The target is D-aminoacyl-tRNA deacylase, an enzyme that removes D-amino acids from mischarged tRNAs. Its site comprises an exposed strand, which pairs with the binder's first strand, and a neighbouring sheet face and loops, which meet the binder's first helix and the loop after it.

Target sequence: MMGLLQRVREARVEIDGETVGRIGPGLLVLVCAERGDTQAEADRLLDKLLRLRIFADEAGKMNRSVQDTGGGLLLVSQFTLAADTRGGNRPSFTQAAAPDDGRRLYDHFVARARALHPVVETGRFAAEMQVHLVNDGPVTIPLRIAPPGTVQNGP

Starting minibinder: GKRAVYEIVITLRPNGTEVSLTPIEVDDEDDDDVLVQLGALIYAAAGRIPPGMTADELRAEARRLLS

In silico complex, binder last:
Amino acid sequence: MMGLLQRVREARVEIDGETVGRIGPGLLVLVCAERGDTQAEADRLLDKLLRLRIFADEAGKMNRSVQDTGGGLLLVSQFTLAADTRGGNRPSFTQAAAPDDGRRLYDHFVARARALHPVVETGRFAAEMQVHLVNDGPVTIPLRIAPPGTVQNGP
Amino acid sequence: GKRAVYEIVITLRPNGTEVSLTPIEVDDEDDDDVLVQLGALIYAAAGRIPPGMTADELRAEARRLLS
Repeated sequence: MMGLLQRVREARVEIDGETVGRIGPGLLVLVCAERGDTQAEADRLLDKLLRLRIFADEAGKMNRSVQDTGGGLLLVSQFTLAADTRGGNRPSFTQAAAPDDGRRLYDHFVARARALHPVVETGRFAAEMQVHLVNDGPVTIPLRIAPPGTVQNGP
Repeated sequence: GKRAVYEIVITLRPNGTEVSLTPIEVDDEDDDDVLVQLGALIYAAAGRIPPGMTADELRAEARRLLS
């Protein structure tokens, strides 16, 4: 399961000019389920992103997680976009999950996030969306939890 | 180093993704760390995060997309 974390001063999702999800300081998280992913990969990705120390402490050192700050999570699926890019000519180690699996794993990821963190906002799975953000830093962290039996390079 | 602050709009459509950047507070537009971070965001928004991309590859692609 792939995610991209963007540290933000604020972010929101608009659909047809209407805000459907908004956070203040926290993380925008773009997520894509991969073929072979289970709920375990979604849970591991979530656990990792919640504990990443990418927020400054009082000394200005990145020693705090989003859990420590109580910052917002804006969880945005890009499964449809991952499926479109897979039509490209470049080989990949993984493919995006089928739409039904992608929706199921995204819904599980969101439900688990809401159980573990107080401020969770979302877009709408597979909708046309505008995601507005103001970066904080910038701090951009790509994450991947490989399906079982796959070798993973670094964090 | 001073931080670079952008307003960023990611437009997600069935047929593709567009990204726009509006500088708010930018002290150095050619900062390599900023370009790596923007490249990673652009690739993620396009659904093209290949495993094992390096900082150099992310910078090169951010420069290509922003030029």

All structures and binding outcomes here are predictions, with no experiments behind them. Each round mutates the baseline, the best design so far, and only predicted improvements carry forward.

## Round 1

In this binder, R to Y at position 13 with A to L at position 45 reduces predicted binding. Tyrosine lies against target E128, as arginine does, but lacks the complementary charge. On the helix, leucine adds packing against target L4 and L30, so extra contact alone is not enough.

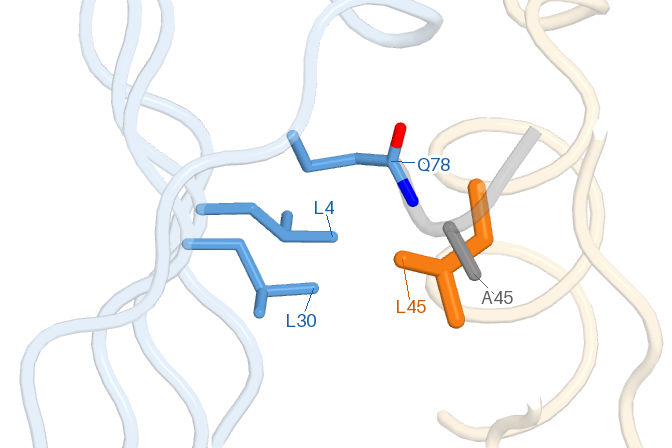
A to L at position 45, with the old side chain gray, the new one orange, and target L4, L30 and Q78 blue. Only one of the repeated predictions is pictured each time, with dashes for its possible hydrogen bonds; the text goes by what most predictions agree on, which may be fewer bonds.

## Round 2

Combining Y to F at position 6, L to M at position 12 and A to L at position 40 is worth a look, because it improves predicted binding. Both strand positions keep their backbone pairing, and methionine reaches target V76. On the helix, leucine covers target T140 and P142, plausibly filling space that alanine leaves empty. All three mutations enter the baseline.

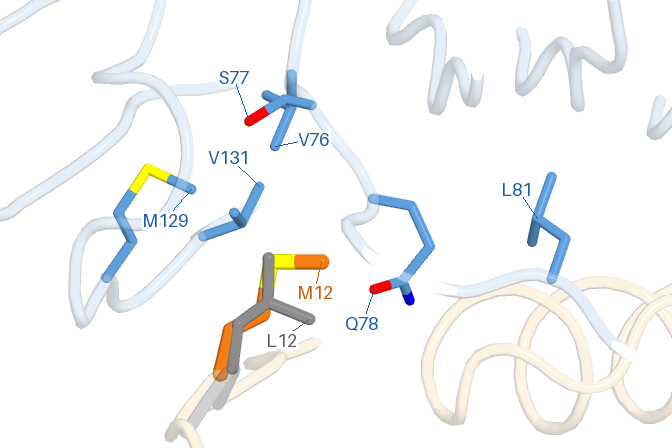
L to M at position 12, with target V76, Q78 and M129.

## Round 3

V to F at position 5 with P to H at position 14 is expected to be neutral for binding. Phenylalanine extends to target D136, and histidine hydrogen-bonds to the backbone of target A126. Losing the salt bridge between binder E25 and target R9 may offset these gains.

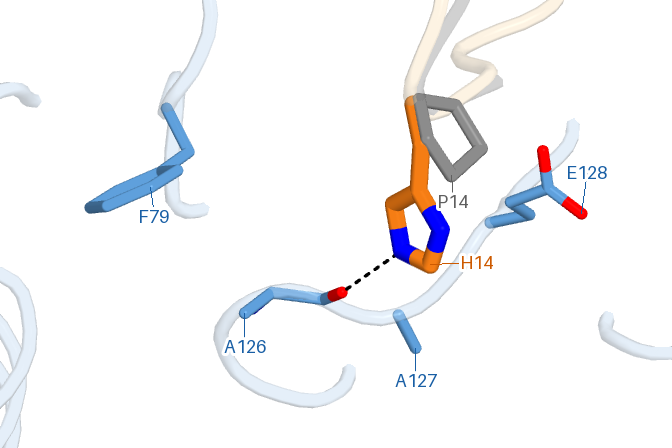
P to H at position 14, with target A126 and E128.

## Round 4

The variant with R to V at position 13 and Q to K at position 37 is predicted to bind less strongly. Position 13 only grazes the target either way. The helix glutamine hydrogen-bonds to the backbone of target P138, V139 and T140, whereas lysine merely rests against P138, making this the likelier cause.

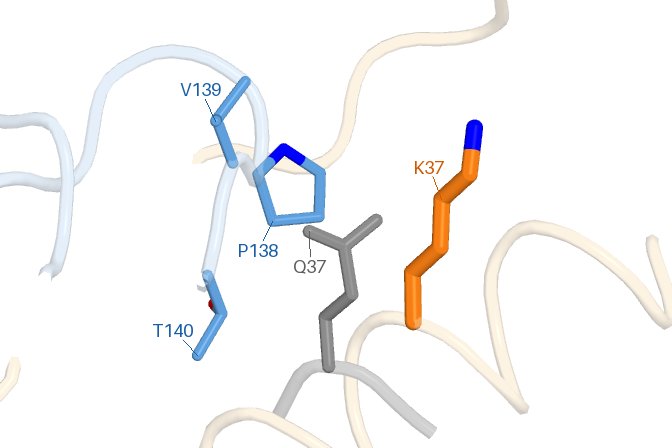
Q to K at position 37, with target P138, V139 and T140.

## Round 5

In this binder, P to L at position 51 with L to H at position 65 boosts predicted binding. The loop proline hardly reaches the target, while leucine lies against target M2, P142 and R144. Position 65, on the second helix, makes no lasting contact either way. The added packing may help, but its effect is not isolated. Both mutations are kept.

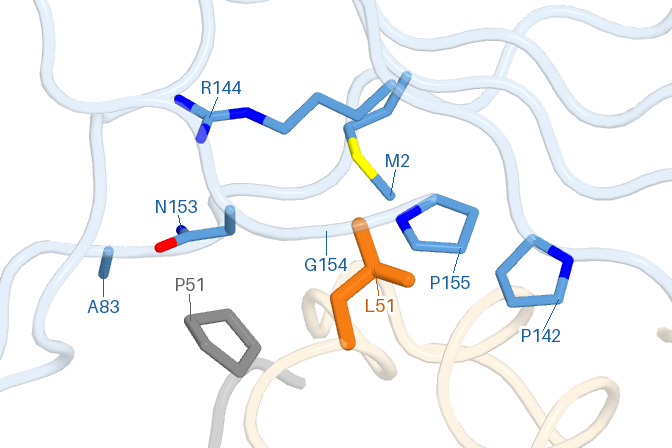
P to L at position 51, with target M2, P142 and R144.

## Round 6

A to F at position 44 with G to R at position 47 doesn't move predicted binding. Phenylalanine spreads beyond target L4 to neighbours including M2 and L30. Arginine hydrogen-bonds to target Q78 and preserves the loop's backbone pairing with target A82. The contacts don't explain the lack of benefit.

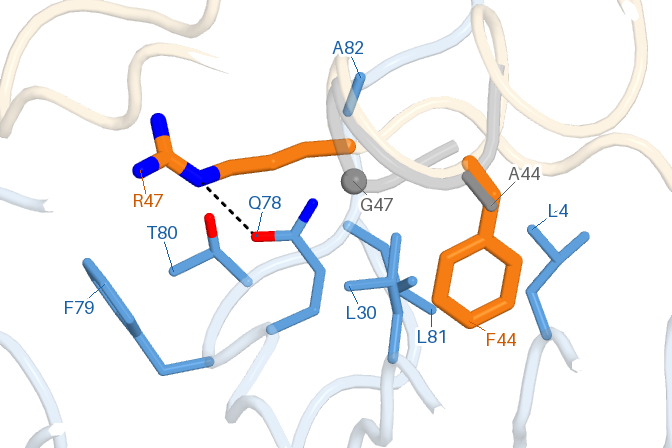
A to F at position 44 and G to R at position 47, with target L4, L30, Q78 and A82.

## Round 7

F to Y at position 6 with M to L at position 12 is predicted to be neutral relative to the baseline. Leucine gives up packing against target V76 and Q78, but the strand pairing holds. Since this undoes two mutations from round 2, binder L40 probably accounts for that earlier gain.

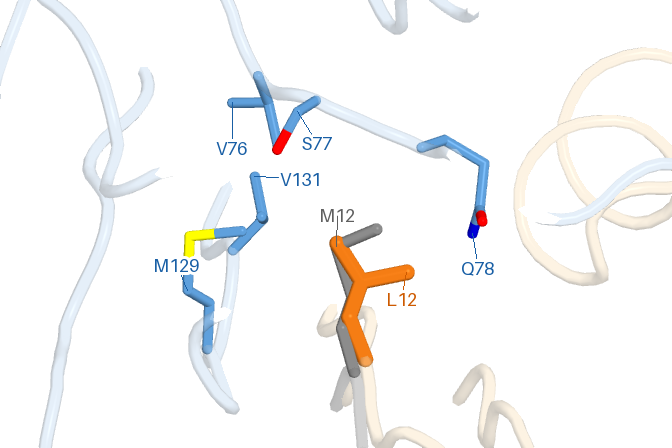
M to L at position 12, with target V76, Q78 and M129.

## Round 8

The variant with T to L at position 11, Q to D at position 37 and L to T at position 51 is expected to bind about as strongly. Position 11 loses its hydrogen bond to target Q130, and position 51 loses its packing. Aspartate still bonds to the backbone of target T140, perhaps preserving what matters most about glutamine.

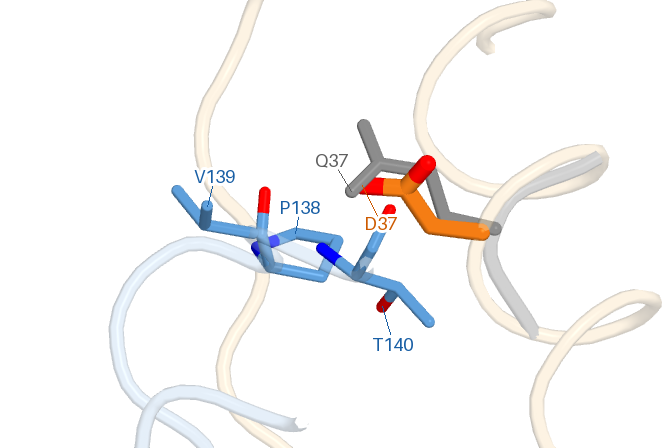
Q to D at position 37, with target P138, V139 and T140.

## Round 9

In this binder, V to L at position 5, I to K at position 49 and L to F at position 51 leave predicted binding about the same. Position 5 stays against target R9. Lysine trades target M2, A82 and F93 for T94, while phenylalanine adds target L143. The binder's loop seems to accept varied side chains.

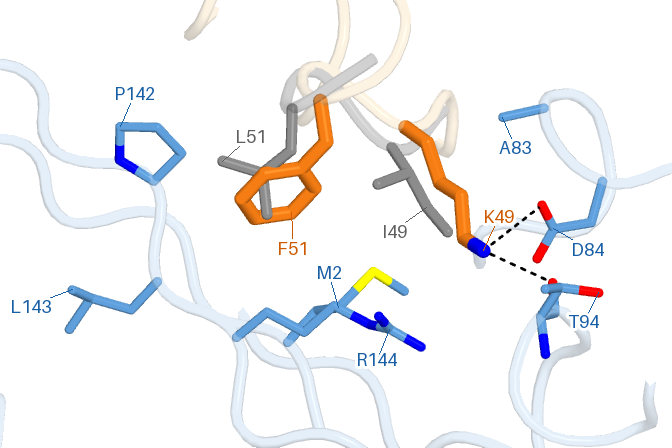
I to K at position 49 and L to F at position 51, with target M2, T94, P142 and L143.

## Round 10

F to Q at position 6 with A to I at position 44 deserves a look, because it severely impairs predicted binding. Glutamine still pairs with target N135, but nearby binder A4 loses its hydrogen bonds to target N135 and G137. Isoleucine keeps target L4 and adds P142. Removing the aromatic ring may unsettle the strand, or the beta-branched isoleucine may suit the helix poorly.

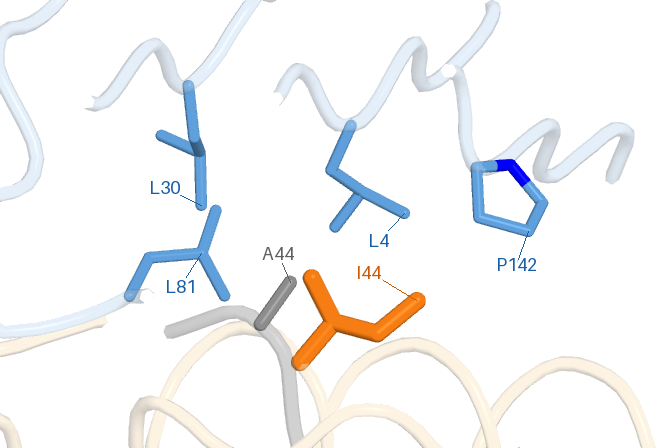
A to I at position 44, with target L4, L30 and P142.

## Round 11

Q to R at position 37 with A to K at position 45 is predicted to be very detrimental to binding. Arginine forfeits glutamine's hydrogen bonds to the target backbone, echoing round 4. Position 45 keeps its backbone bond to target Q78, but now brings a charge near a largely hydrophobic surface. Binder L40 and L41 lose packing against target P142 and L4 respectively, suggesting a less well seated helix.

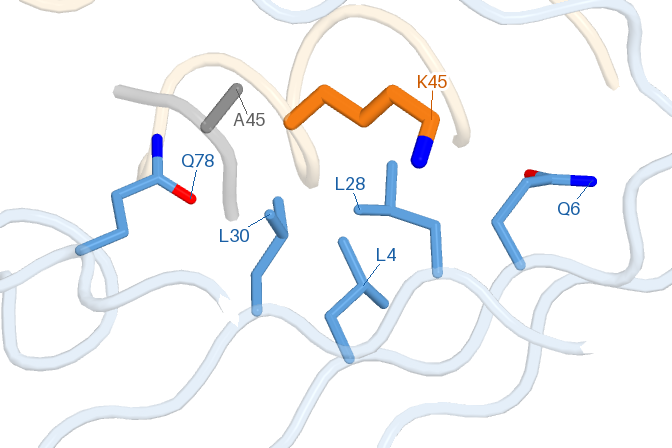
A to K at position 45, with target L4, L28, L30 and Q78.

## Round 12

The variant with F to L at position 6 and V to G at position 9 is expected to bind less strongly. Leucine retains the backbone bonds to target N135. Glycine removes valine's packing against target H132, and its flexibility may loosen the strand, though the missing aromatic ring could also matter.

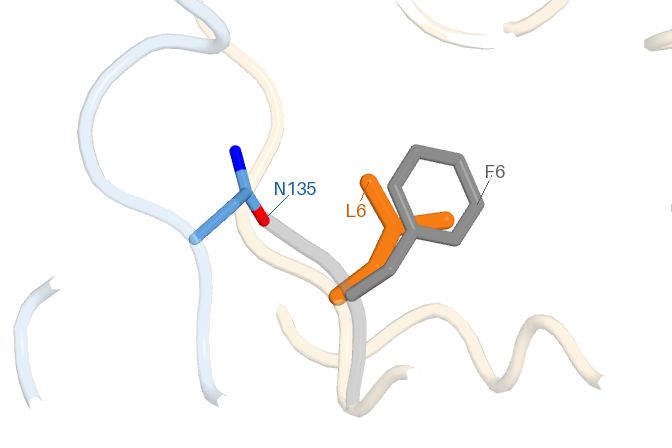
F to L at position 6, with target N135.

## Round 13

In this binder, I to V at both positions 8 and 49 does not appreciably alter predicted binding. Position 8 still pairs with and packs against target L133. Position 49 keeps target M2 and exchanges A82 and F93 for L81. Slightly smaller hydrophobic side chains apparently suffice.

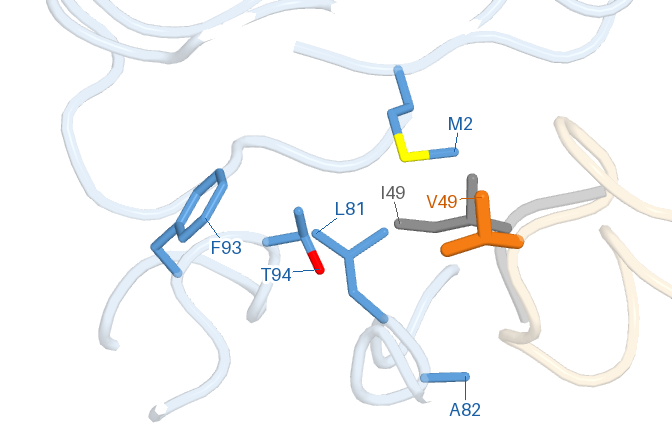
I to V at position 49, with target M2, L81, A82 and F93.

## Round 14

Combining F to Y at position 6, M to L at position 12 and L to P at position 51 doesn't move predicted binding. Strand pairing with target N135 and M129 survives, while the packing from positions 12 and 51 disappears. This casts doubt on binder L51 as the sole explanation for round 5.

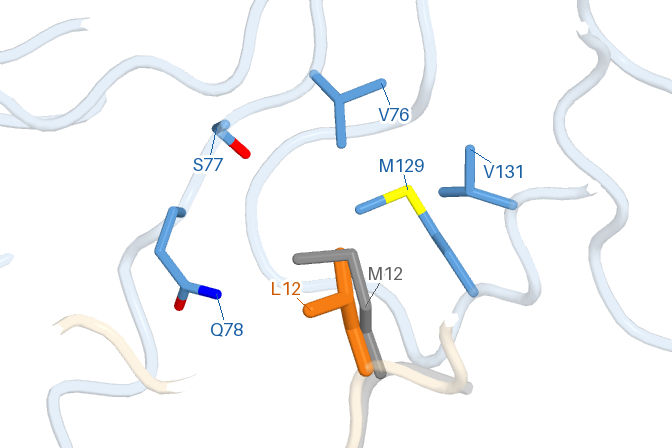
M to L at position 12, with target V76, Q78 and M129.

## Round 15

F to S at position 6 with I to Y at position 10 is expected to be highly detrimental to binding. In the baseline, these positions pair with target N135 and V131. The variant cannot be placed reliably on the target, so its contacts are unknown. Tyrosine may crowd the interface, or serine may destabilize the strand.

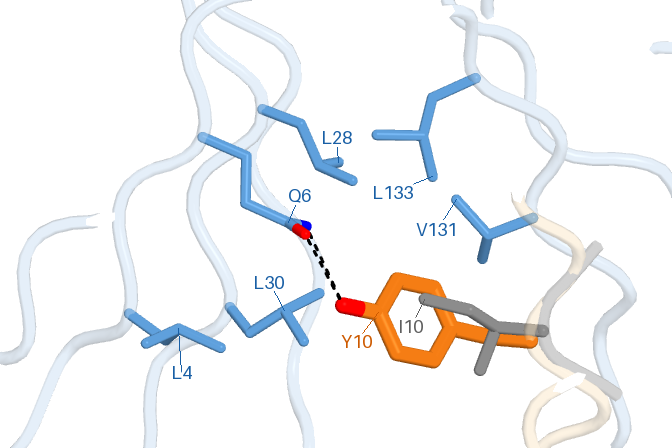
I to Y at position 10, with target L28, L30, V131 and L133.

## Round 16

The variant with A to S at position 44, G to Y at position 47 and L to E at position 51 is predicted to bind less strongly. Serine stays against target L4, and glutamate trades packing for a salt bridge to target R144. Tyrosine loses glycine's backbone pairing with target A82, while binder Q37 loses its bonds to target P138 and V139. These losses may outweigh the new charge pair.

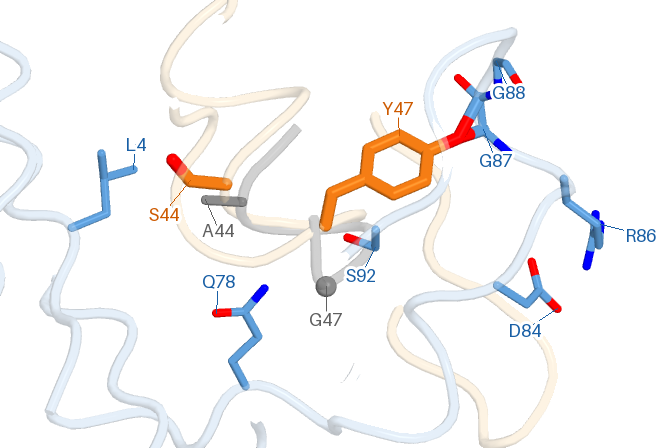
G to Y at position 47 and A to S at position 44, with target L4, Q78, D84 and R86.

## Round 17

In this binder, Y to A at position 43 with I to N at position 49 boosts predicted binding. Helix position 43 has no persistent target contact before or after. Asparagine keeps target M2 but lets go of A82 and F93, so the contacts don't explain the gain. Both mutations are kept.

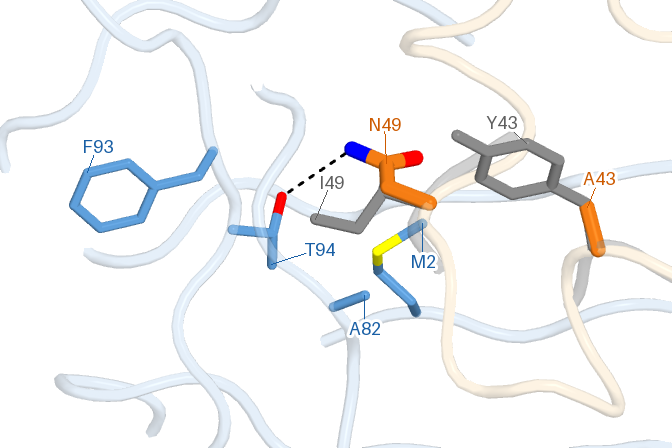
I to N at position 49 and Y to A at position 43, with target M2, A82 and F93.

## What the predictions favor

The best design comes from round 17 and carries F6, M12, L40, A43, N49, L51 and H65 as its new residues. It has a confidently modelled interface and is predicted to bind far better than the start.

Final sequence: GKRAVFEIVITMRPNGTEVSLTPIEVDDEDDDDVLVQLGLLIAAAAGRNPLGMTADELRAEARRHLS

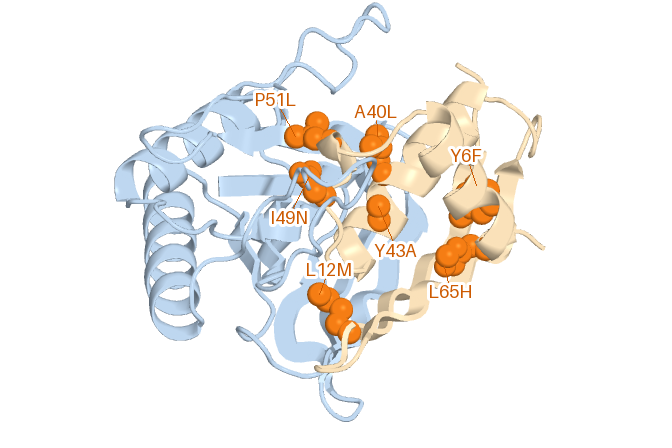
The final complex, with the target pale blue, the binder pale orange and the mutated side chains as orange spheres.

The predictions favor a strand whose positions 6, 8, 10 and 12 pair with target N135, L133, V131 and M129. An aromatic residue suits position 6, although its contacts don't show why. Beta-branched hydrophobic residues suit positions 8 to 10, and either leucine or methionine serves at 12.

On the helix, they favor a hydrogen-bond acceptor such as glutamine or aspartate at 37, facing the backbone of target T140, and leucine at 40, against target T140 and P142. Alanine suffices at 44 and 45. In the following loop, backbone pairing from position 47 to target A82 appears worth keeping, while 49 and 51 tolerate variety.

The mutations to avoid, each seen only in combination, are lysine or arginine at 37, larger side chains at 45, loss of the ring at 6, glycine at 9 and tyrosine at 10. Preserving backbone hydrogen bonds appears to matter more for predicted binding than simply adding contacts.